The target was YggL, a 50S ribosome-binding protein from Shewanella, and the sequence used may represent only one domain of it. The starting design was a 94-residue minibinder. All structures and gains or losses in binding were predicted by computation, and none was confirmed experimentally.

Target sequence: MKLDKVTTKKRRLRKKLFLGEFQQLGMRIHCQLSCRDLDLVEQLLNDLIDMMHEYKLLICVDAGTDELNALIWPGSSYSSISDTDKQLVLNWLEQRPEVNELNDLGTLDVHHDHF

Starting binder sequence: QNNEIFEFTVEDDDGGVIKVTVMPEDEDDEDDPSPRFFAIIFSADLSIEKQKELLKELIDQVKEELENAEGKMAEMFERLLRLLERSLELAEQQ

Modelled complex:
């Protein structure tokens, strides 16, 4: 993890490439779901979209009836996920009756790492 | 039996992308849970204005496919459409 200020990369290039001070980190999440059908999965996703909008978060989500994977990061340009946002997301998911075994898988560079 | 994955992708010239994958339910898999319903992937570089533009295009594509769909596939596209229209509605409130 190297901050390469010596590389003579201009601030404009670091901004375009999301490097250094422009790096954006998201949170990775996995949980098991106990949804009997896709109606319940759809309702969970609908509510999750509403929650993301309320807290100005973006999401990449992959879900079925038995599990959900997500990457969540701030909608603000060049911002990384905060501890406050992490707790809001984890608390919201943990309170859902269909959500089990919720796991915070740590942070990930949303531009350069693979989800 | 045709367990094809439907994929919708919209993108602009600057690398903004919305990608949605839909898998039909597997009627023959009695012991496993259904496969994933869908994945929704937004590019992190998608501006609000581009998000609205690409969502509108994606919604039009899904509506077109829905006109030709039947049974479970039509139901899956209807669910997808509801989620996309909610996302667009929220983006327009920005």
């Amino acid at each position: 993890m190297k901050l390469d200020k010596v590389t003579t990369k201009k601030r404009r290039l670091r901004k375009k490439l999301f490097l250094g001070e422009f790096q954006q980190l998201g949170m990775r999440i996995h949980c098991q779901l106990s949804c009997r059908d896709l109606d319940l999965v759809e309702q969970l996703l609908n509510d999750l979209i509403d929650m993301m909008h309320e807290y100005k978060l973006l999401i990449c989500v992959d879900a079925g009836t038995d599990e959900l994977n997500a990457l969540i990061w701030p909608g603000s340009s060049y911002s990384s996920i905060s501890d406050t946002d992490k707790q809001l997301v984890l608390n919201w998911l943990e309170q859902r009756p269909e959500v089990n075994e919720l796991n915070d898988l740590g942070t990930l560079d949303v531009h350069h790492d693979h989800f | 039996q045709n367990n094809e994955i439907f994929e919708f992708t919209v993108e602009d010239d600057d690398g903004g992308v919305i990608k949605v994958t839909v898998m039909p339910e597997d009627e023959d898999d009695e012991d496993d849970p259904s496969p994933r319903f869908f994945a929704i992937i937004f590019s992190a570089d998608l501006s609000i204005e581009k998000q609205k533009e690409l969502l509108k295009e994606l919604i039009d594509q899904v509506k077109e496919e829905l006109e030709n769909a039947e049974g479970k596939m039509a139901e899956m596209f209807e669910r997808l459409l509801r989620l996309l229209e909610r996302s667009l509605e929220l983006a327009e409130q920005q």

The site on the target comprised a helical face, running from L38 to H53, and a neighboring strand, from L58 to G64, with nearby residues including E67, W73, V110 and H111. The binder's third strand paired with the target strand through backbone hydrogen bonds, while its second helix lay along the helical face. Each design was made from, and compared with, the best one so far, called the baseline.

## Design 1: positions 36 and 44

Replacing R with K at position 36 and A with P at position 44 was predicted to improve binding. On the binder's third strand, R36 had formed salt bridges with target D62 and E67, of which K36 kept the one to D62. In the following loop, A44 had touched only target W73, whereas P44 also reached V110 and H111. Broader nonpolar contact and a stiffer loop may have helped, but neither replacement was tested alone. Both entered the baseline.

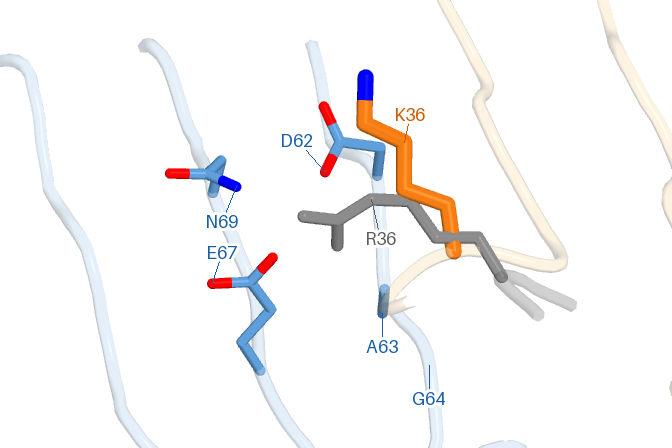
R to K at position 36 near target D62 and E67, with the old side chain gray, the new one orange and target residues blue. In every panel, a dashed line is a polar contact in that particular model; some don't hold up in repeat predictions, and the text doesn't count them.

## Design 2: positions 83 and 86

This design combined L to R at position 83 with R to H at position 86, and the computed result was a far looser binder than the baseline. In the second helix, L83 had nestled among target E42, L45, N46 and I49, and R86 had paired with target D50. The variant could not be placed reliably on the target. Charge in a largely nonpolar patch, the loss of a salt bridge, or both could have been responsible.

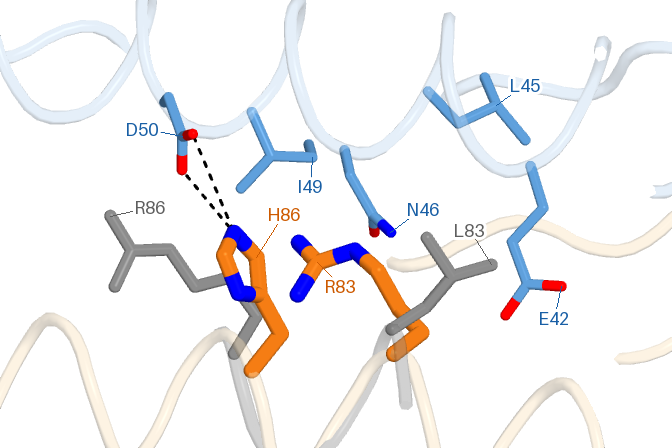
L to R at position 83 and R to H at position 86, with target E42, L45, N46, I49 and D50.

## Design 3: position 93

Against the baseline, the variant with Q to V at position 93 was predicted to be the weaker binder. Q93, at the end of the second helix, had only grazed target H53, and V93 made no lasting contact. Binder D45 gained a contact with target F18. These small shifts explained little, although valine's poor fit to helices may have contributed.

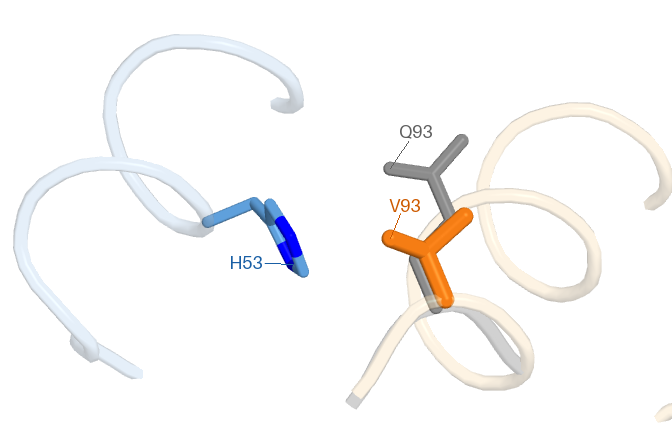
Q to V at position 93, with target H53.

## Design 4: position 44

Replacing P with K at position 44 was expected to impair binding greatly. Lysine stayed against target V110 and H111 and added a hydrogen bond to H111, but lost the contact with W73. A flexible, charged chain was apparently a poor substitute for a compact ring beside these largely nonpolar groups.

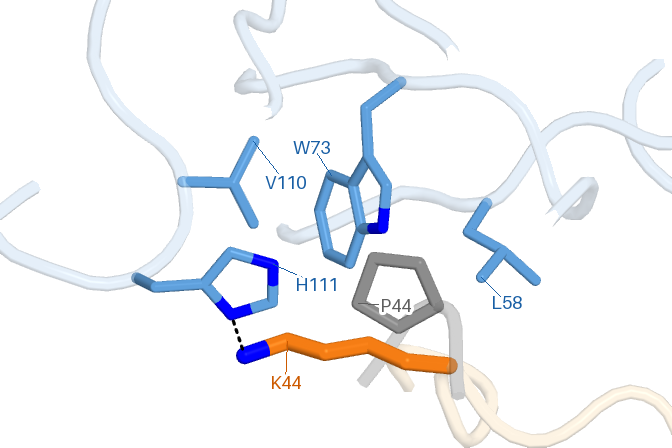
P to K at position 44, with the old binder laid onto the new pose, near target L58, W73, V110 and H111.

## Design 5: position 39

The next replacement was A to T at position 39, and it gave a binder modelled as tighter than the baseline. A39, in the third strand, had simply rested against target D62, whereas T39 formed a hydrogen bond with it. Threonine offers a hydroxyl to a carboxylate and also favors strand conformations, either of which could explain the gain. T39 was carried forward.

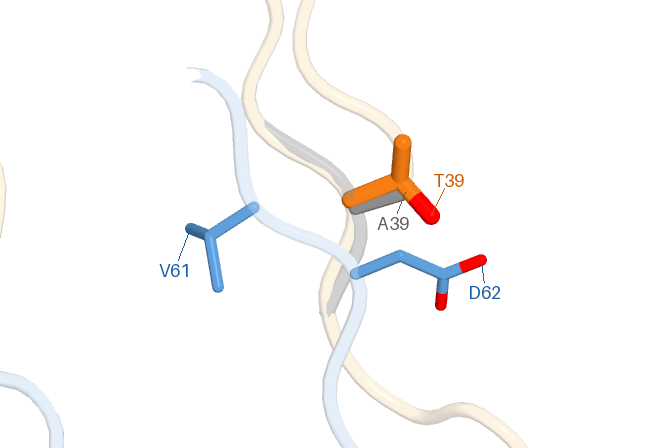
A to T at position 39, with target V61 and D62.

## Design 6: position 79

Compared with the baseline, the variant with R to M at position 79 was predicted to bind much more weakly. From the second helix, R79 had lain against target L38 and formed salt bridges with D39 and E42. Neutral methionine touched target V41 and E42 but could make no such bridges. Binder F38 and M76 also lost nonpolar contacts, suggesting that the arginine helped seat its surroundings.

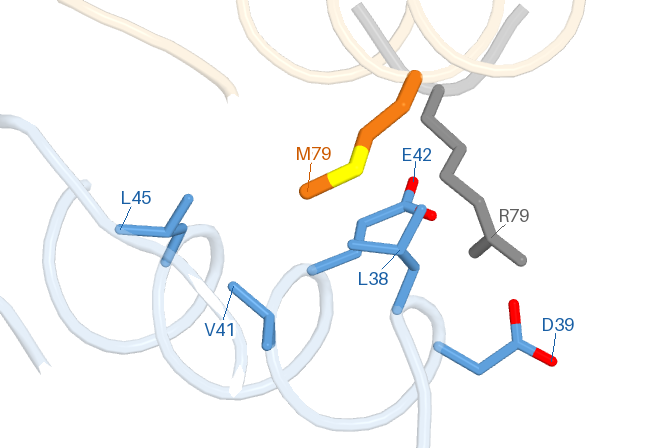
R to M at position 79, with target L38, D39, V41, E42 and L45.

## Design 7: position 37

Replacing F with D at position 37 sharply impaired predicted binding. In the baseline, this strand residue touched target L38, G64 and T65 and made a backbone hydrogen bond with A63. Aspartate kept most of these interactions, losing the one with T65. The larger cost was probably its negative charge, placed near target D62, D66 and E67.

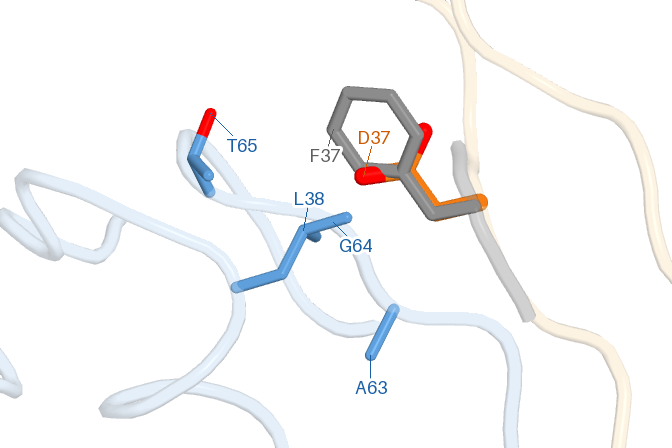
F to D at position 37, with target L38, A63, G64 and T65.

## Design 8: position 44

This design carried P to T at position 44 and was computed to be a far looser binder than the baseline. Threonine preserved the contacts with target W73, V110 and H111 and added a hydrogen bond to H111, so local contacts did not explain the loss. Together with the lysine result, this suggested that proline's backbone restraint or nonpolar character mattered more than an extra hydrogen bond.

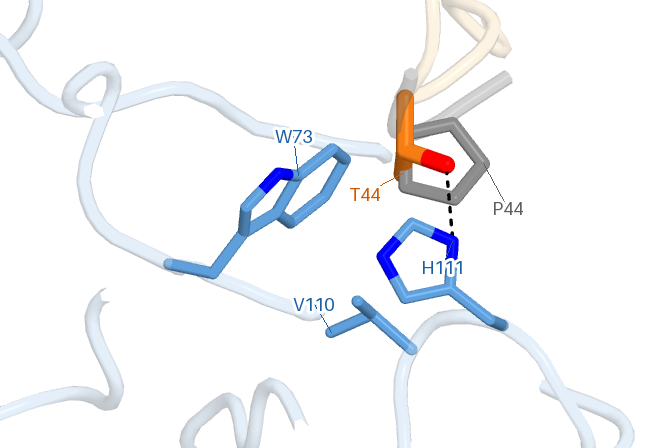
P to T at position 44, with target W73, V110 and H111.

## Design 9: positions 37 and 83

Relative to the baseline, the variant with F to Q at position 37 and L to W at position 83 was predicted to be much the weaker binder. Q37 hydrogen-bonded to target D62 but gave up the backbone bond to A63. W83 retained only target L45 among leucine's partners, and binder F38 lost touch with target V41 and L45. The bulky ring may have pushed the helices apart, although the effects of the two replacements could not be separated.

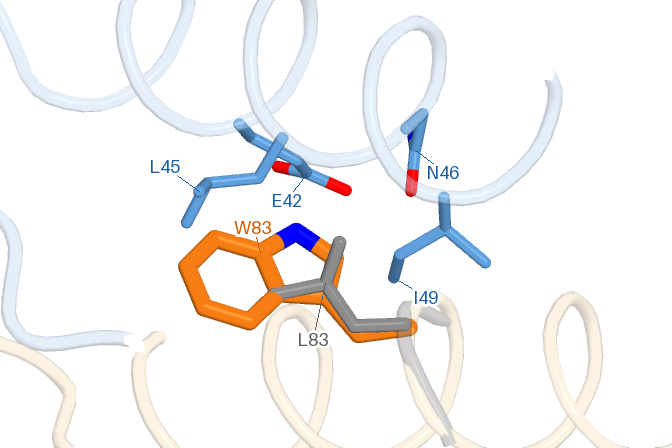
L to W at position 83, with target E42, L45, N46 and I49.

## Design 10: positions 35 and 37

Replacing P with I at position 35 and F with R at position 37 was expected to impair binding. In the loop before the third strand, P35 had brushed target G64 and T65, and I35 only brushed D66. R37 exchanged phenylalanine's contacts, including the backbone bond to target A63, for salt bridges with D62 and E67. This design alone could not show which replacement was costly.

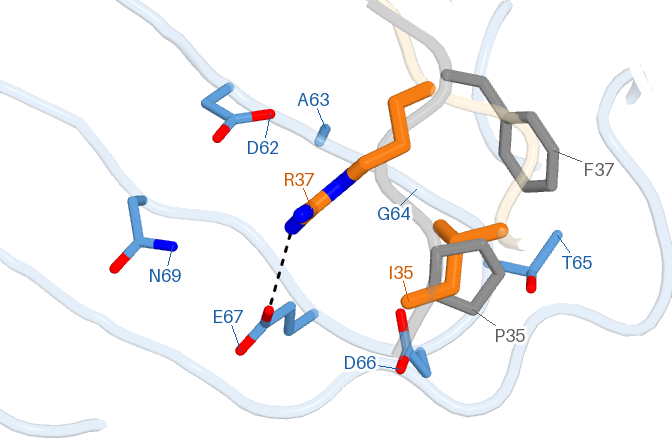
P to I at position 35 and F to R at position 37, beside the target stretch from D62 to E67.

## Design 11: position 37

Here F to R at position 37 was evaluated alone, and the modelled binder was tighter than the baseline. R37 formed salt bridges with target D62, D66 and E67 and lay against A63. Charge complementarity apparently outweighed the loss of phenylalanine's contacts, consistent with the opposite result for aspartate. The comparison also implicated I35 in the previous loss, perhaps because proline had shaped the loop. R37 joined the baseline.

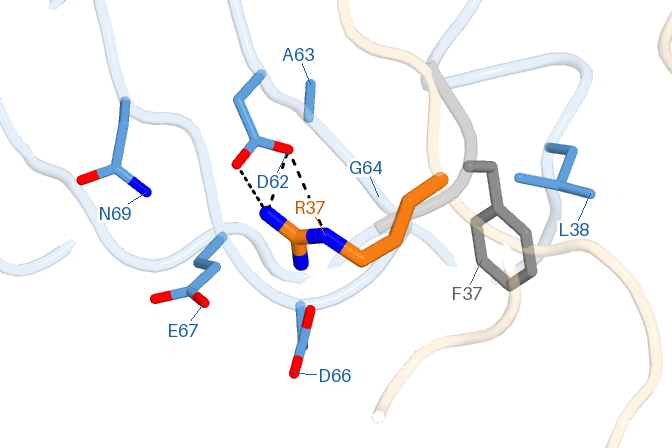
F to R at position 37, with target A63, D62, D66 and E67.

## Design 12: position 40

Against the baseline, the variant with I to L at position 40 was predicted to bind far more weakly. Both residues made the same backbone hydrogen bond with target V61, so the contacts offered no explanation. Isoleucine branches close to the backbone and favors strands more than leucine does, which may have helped hold the pairing strand in shape.

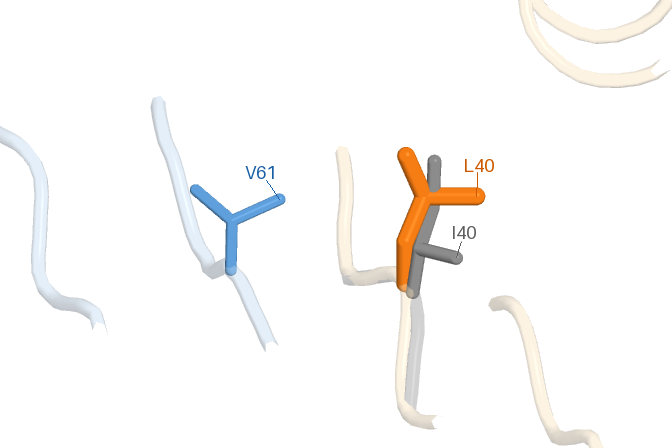
I to L at position 40, with target V61.

## Design 13: position 94

Replacing Q with R at position 94 made essentially no difference to predicted binding. The binder's last residue lost its hydrogen bond to target H53 but still leaned against it, while binder T39 and I40 gained contacts with target D62 and V61. The terminal hydrogen bond therefore seemed dispensable. The baseline kept Q94.

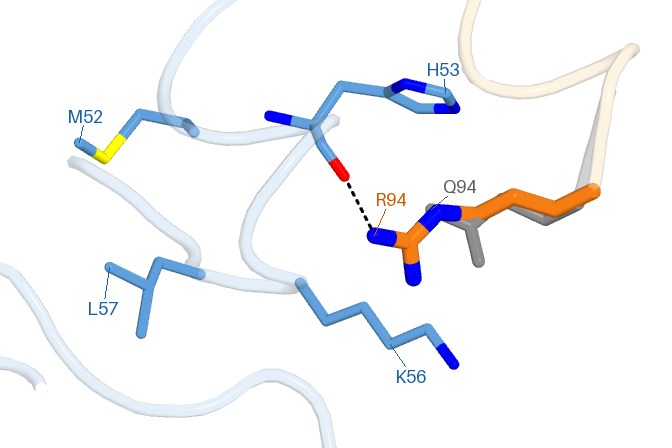
Q to R at position 94, with target M52, H53, K56 and L57.

## Design 14: position 82

The replacement of R with H at position 82 produced a binder computed to be far looser than the baseline. R82, in the second helix, had formed a salt bridge with target E42, and the variant had no dependable bound arrangement. Histidine, shorter and mostly uncharged at neutral pH, presumably could not maintain that bridge.

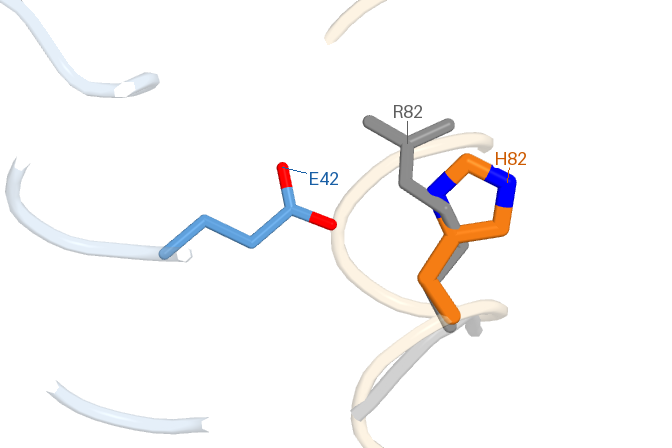
R to H at position 82, with target E42.

## Design 15: positions 38 and 40

Compared with the baseline, the variant with F to L at position 38 and I to L at position 40 was predicted to be much weaker. The backbone bonds to target A63 and V61 survived, and the new leucine at 38 touched target L45, but binder L83 lost target I49. Since L40 alone had caused a large loss, little could be concluded about position 38.

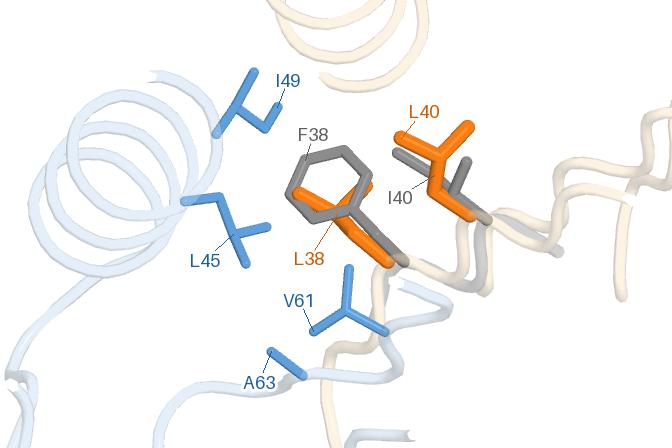
F to L at position 38 and I to L at position 40, with target L45, I49, V61 and A63.

## Design 16: positions 30 and 40

Replacing E with P at position 30 and I with L at position 40 was expected to impair binding. Loop position 30 had no persistent target contact with either side chain. L40 kept its backbone bond to target V61, and binder L83 again lost target I49. The decline was smaller than with L40 alone, so P30 may have compensated in part, though the contacts did not show how.

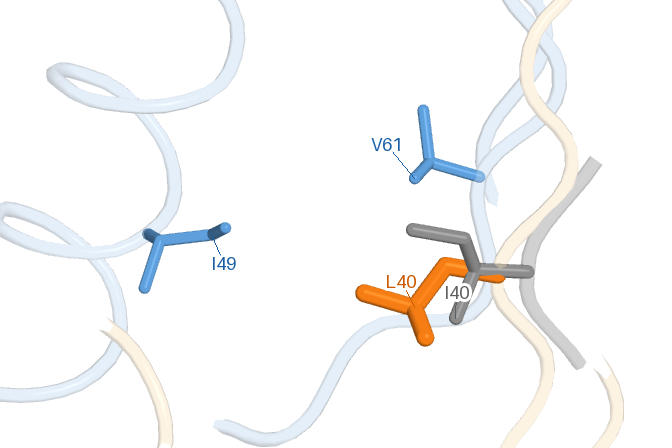
I to L at position 40, with target I49 and V61.

## Design 17: position 37

This design tested R to W at position 37 and yielded a far looser binder than the baseline, according to the prediction. Tryptophan still touched target A63, but the salt bridges with D62, D66 and E67 disappeared. This supported the inference that the acidic patch rewarded positive charge rather than bulk.

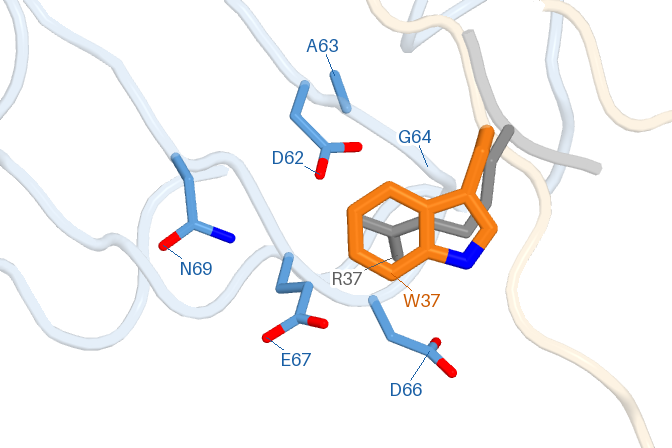
R to W at position 37, with target A63, D62, D66 and E67.

## The resulting binder

Design 11 was the best overall, carrying K36, R37, T39 and P44. It was predicted to bind far better than the starting design, and its interface was modelled with confidence.

Final binder sequence: QNNEIFEFTVEDDDGGVIKVTVMPEDEDDEDDPSPKRFTIIFSPDLSIEKQKELLKELIDQVKEELENAEGKMAEMFERLLRLLERSLELAEQQ

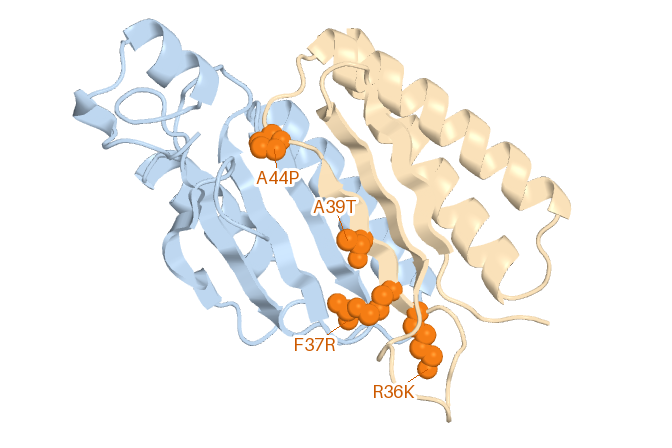
The final complex, with the target pale blue, the binder pale orange and side chains that differ from the start shown as orange spheres.

The predictions favored a binder that met the target's acidic patches with arginine: at position 37 for target D62, D66 and E67, at 79 for D39 and E42, and at 82 for E42. Binder R86 against target D50 and L83 against target L45 and I49 also appeared worth keeping, although neither was varied alone.

Along the pairing strand, where binder positions 38 and 40 made backbone bonds to target A63 and V61, the predictions favored threonine at 39 and isoleucine at 40. They preferred proline at 44, against target W73, V110 and H111, and apparently at 35, while position 94 tolerated arginine. They argued against acidic or aromatic residues at 37, leucine at 40, valine at 93, loss of charge at 79 or 82, and trading P44 for a polar side chain, even one that gained a hydrogen bond.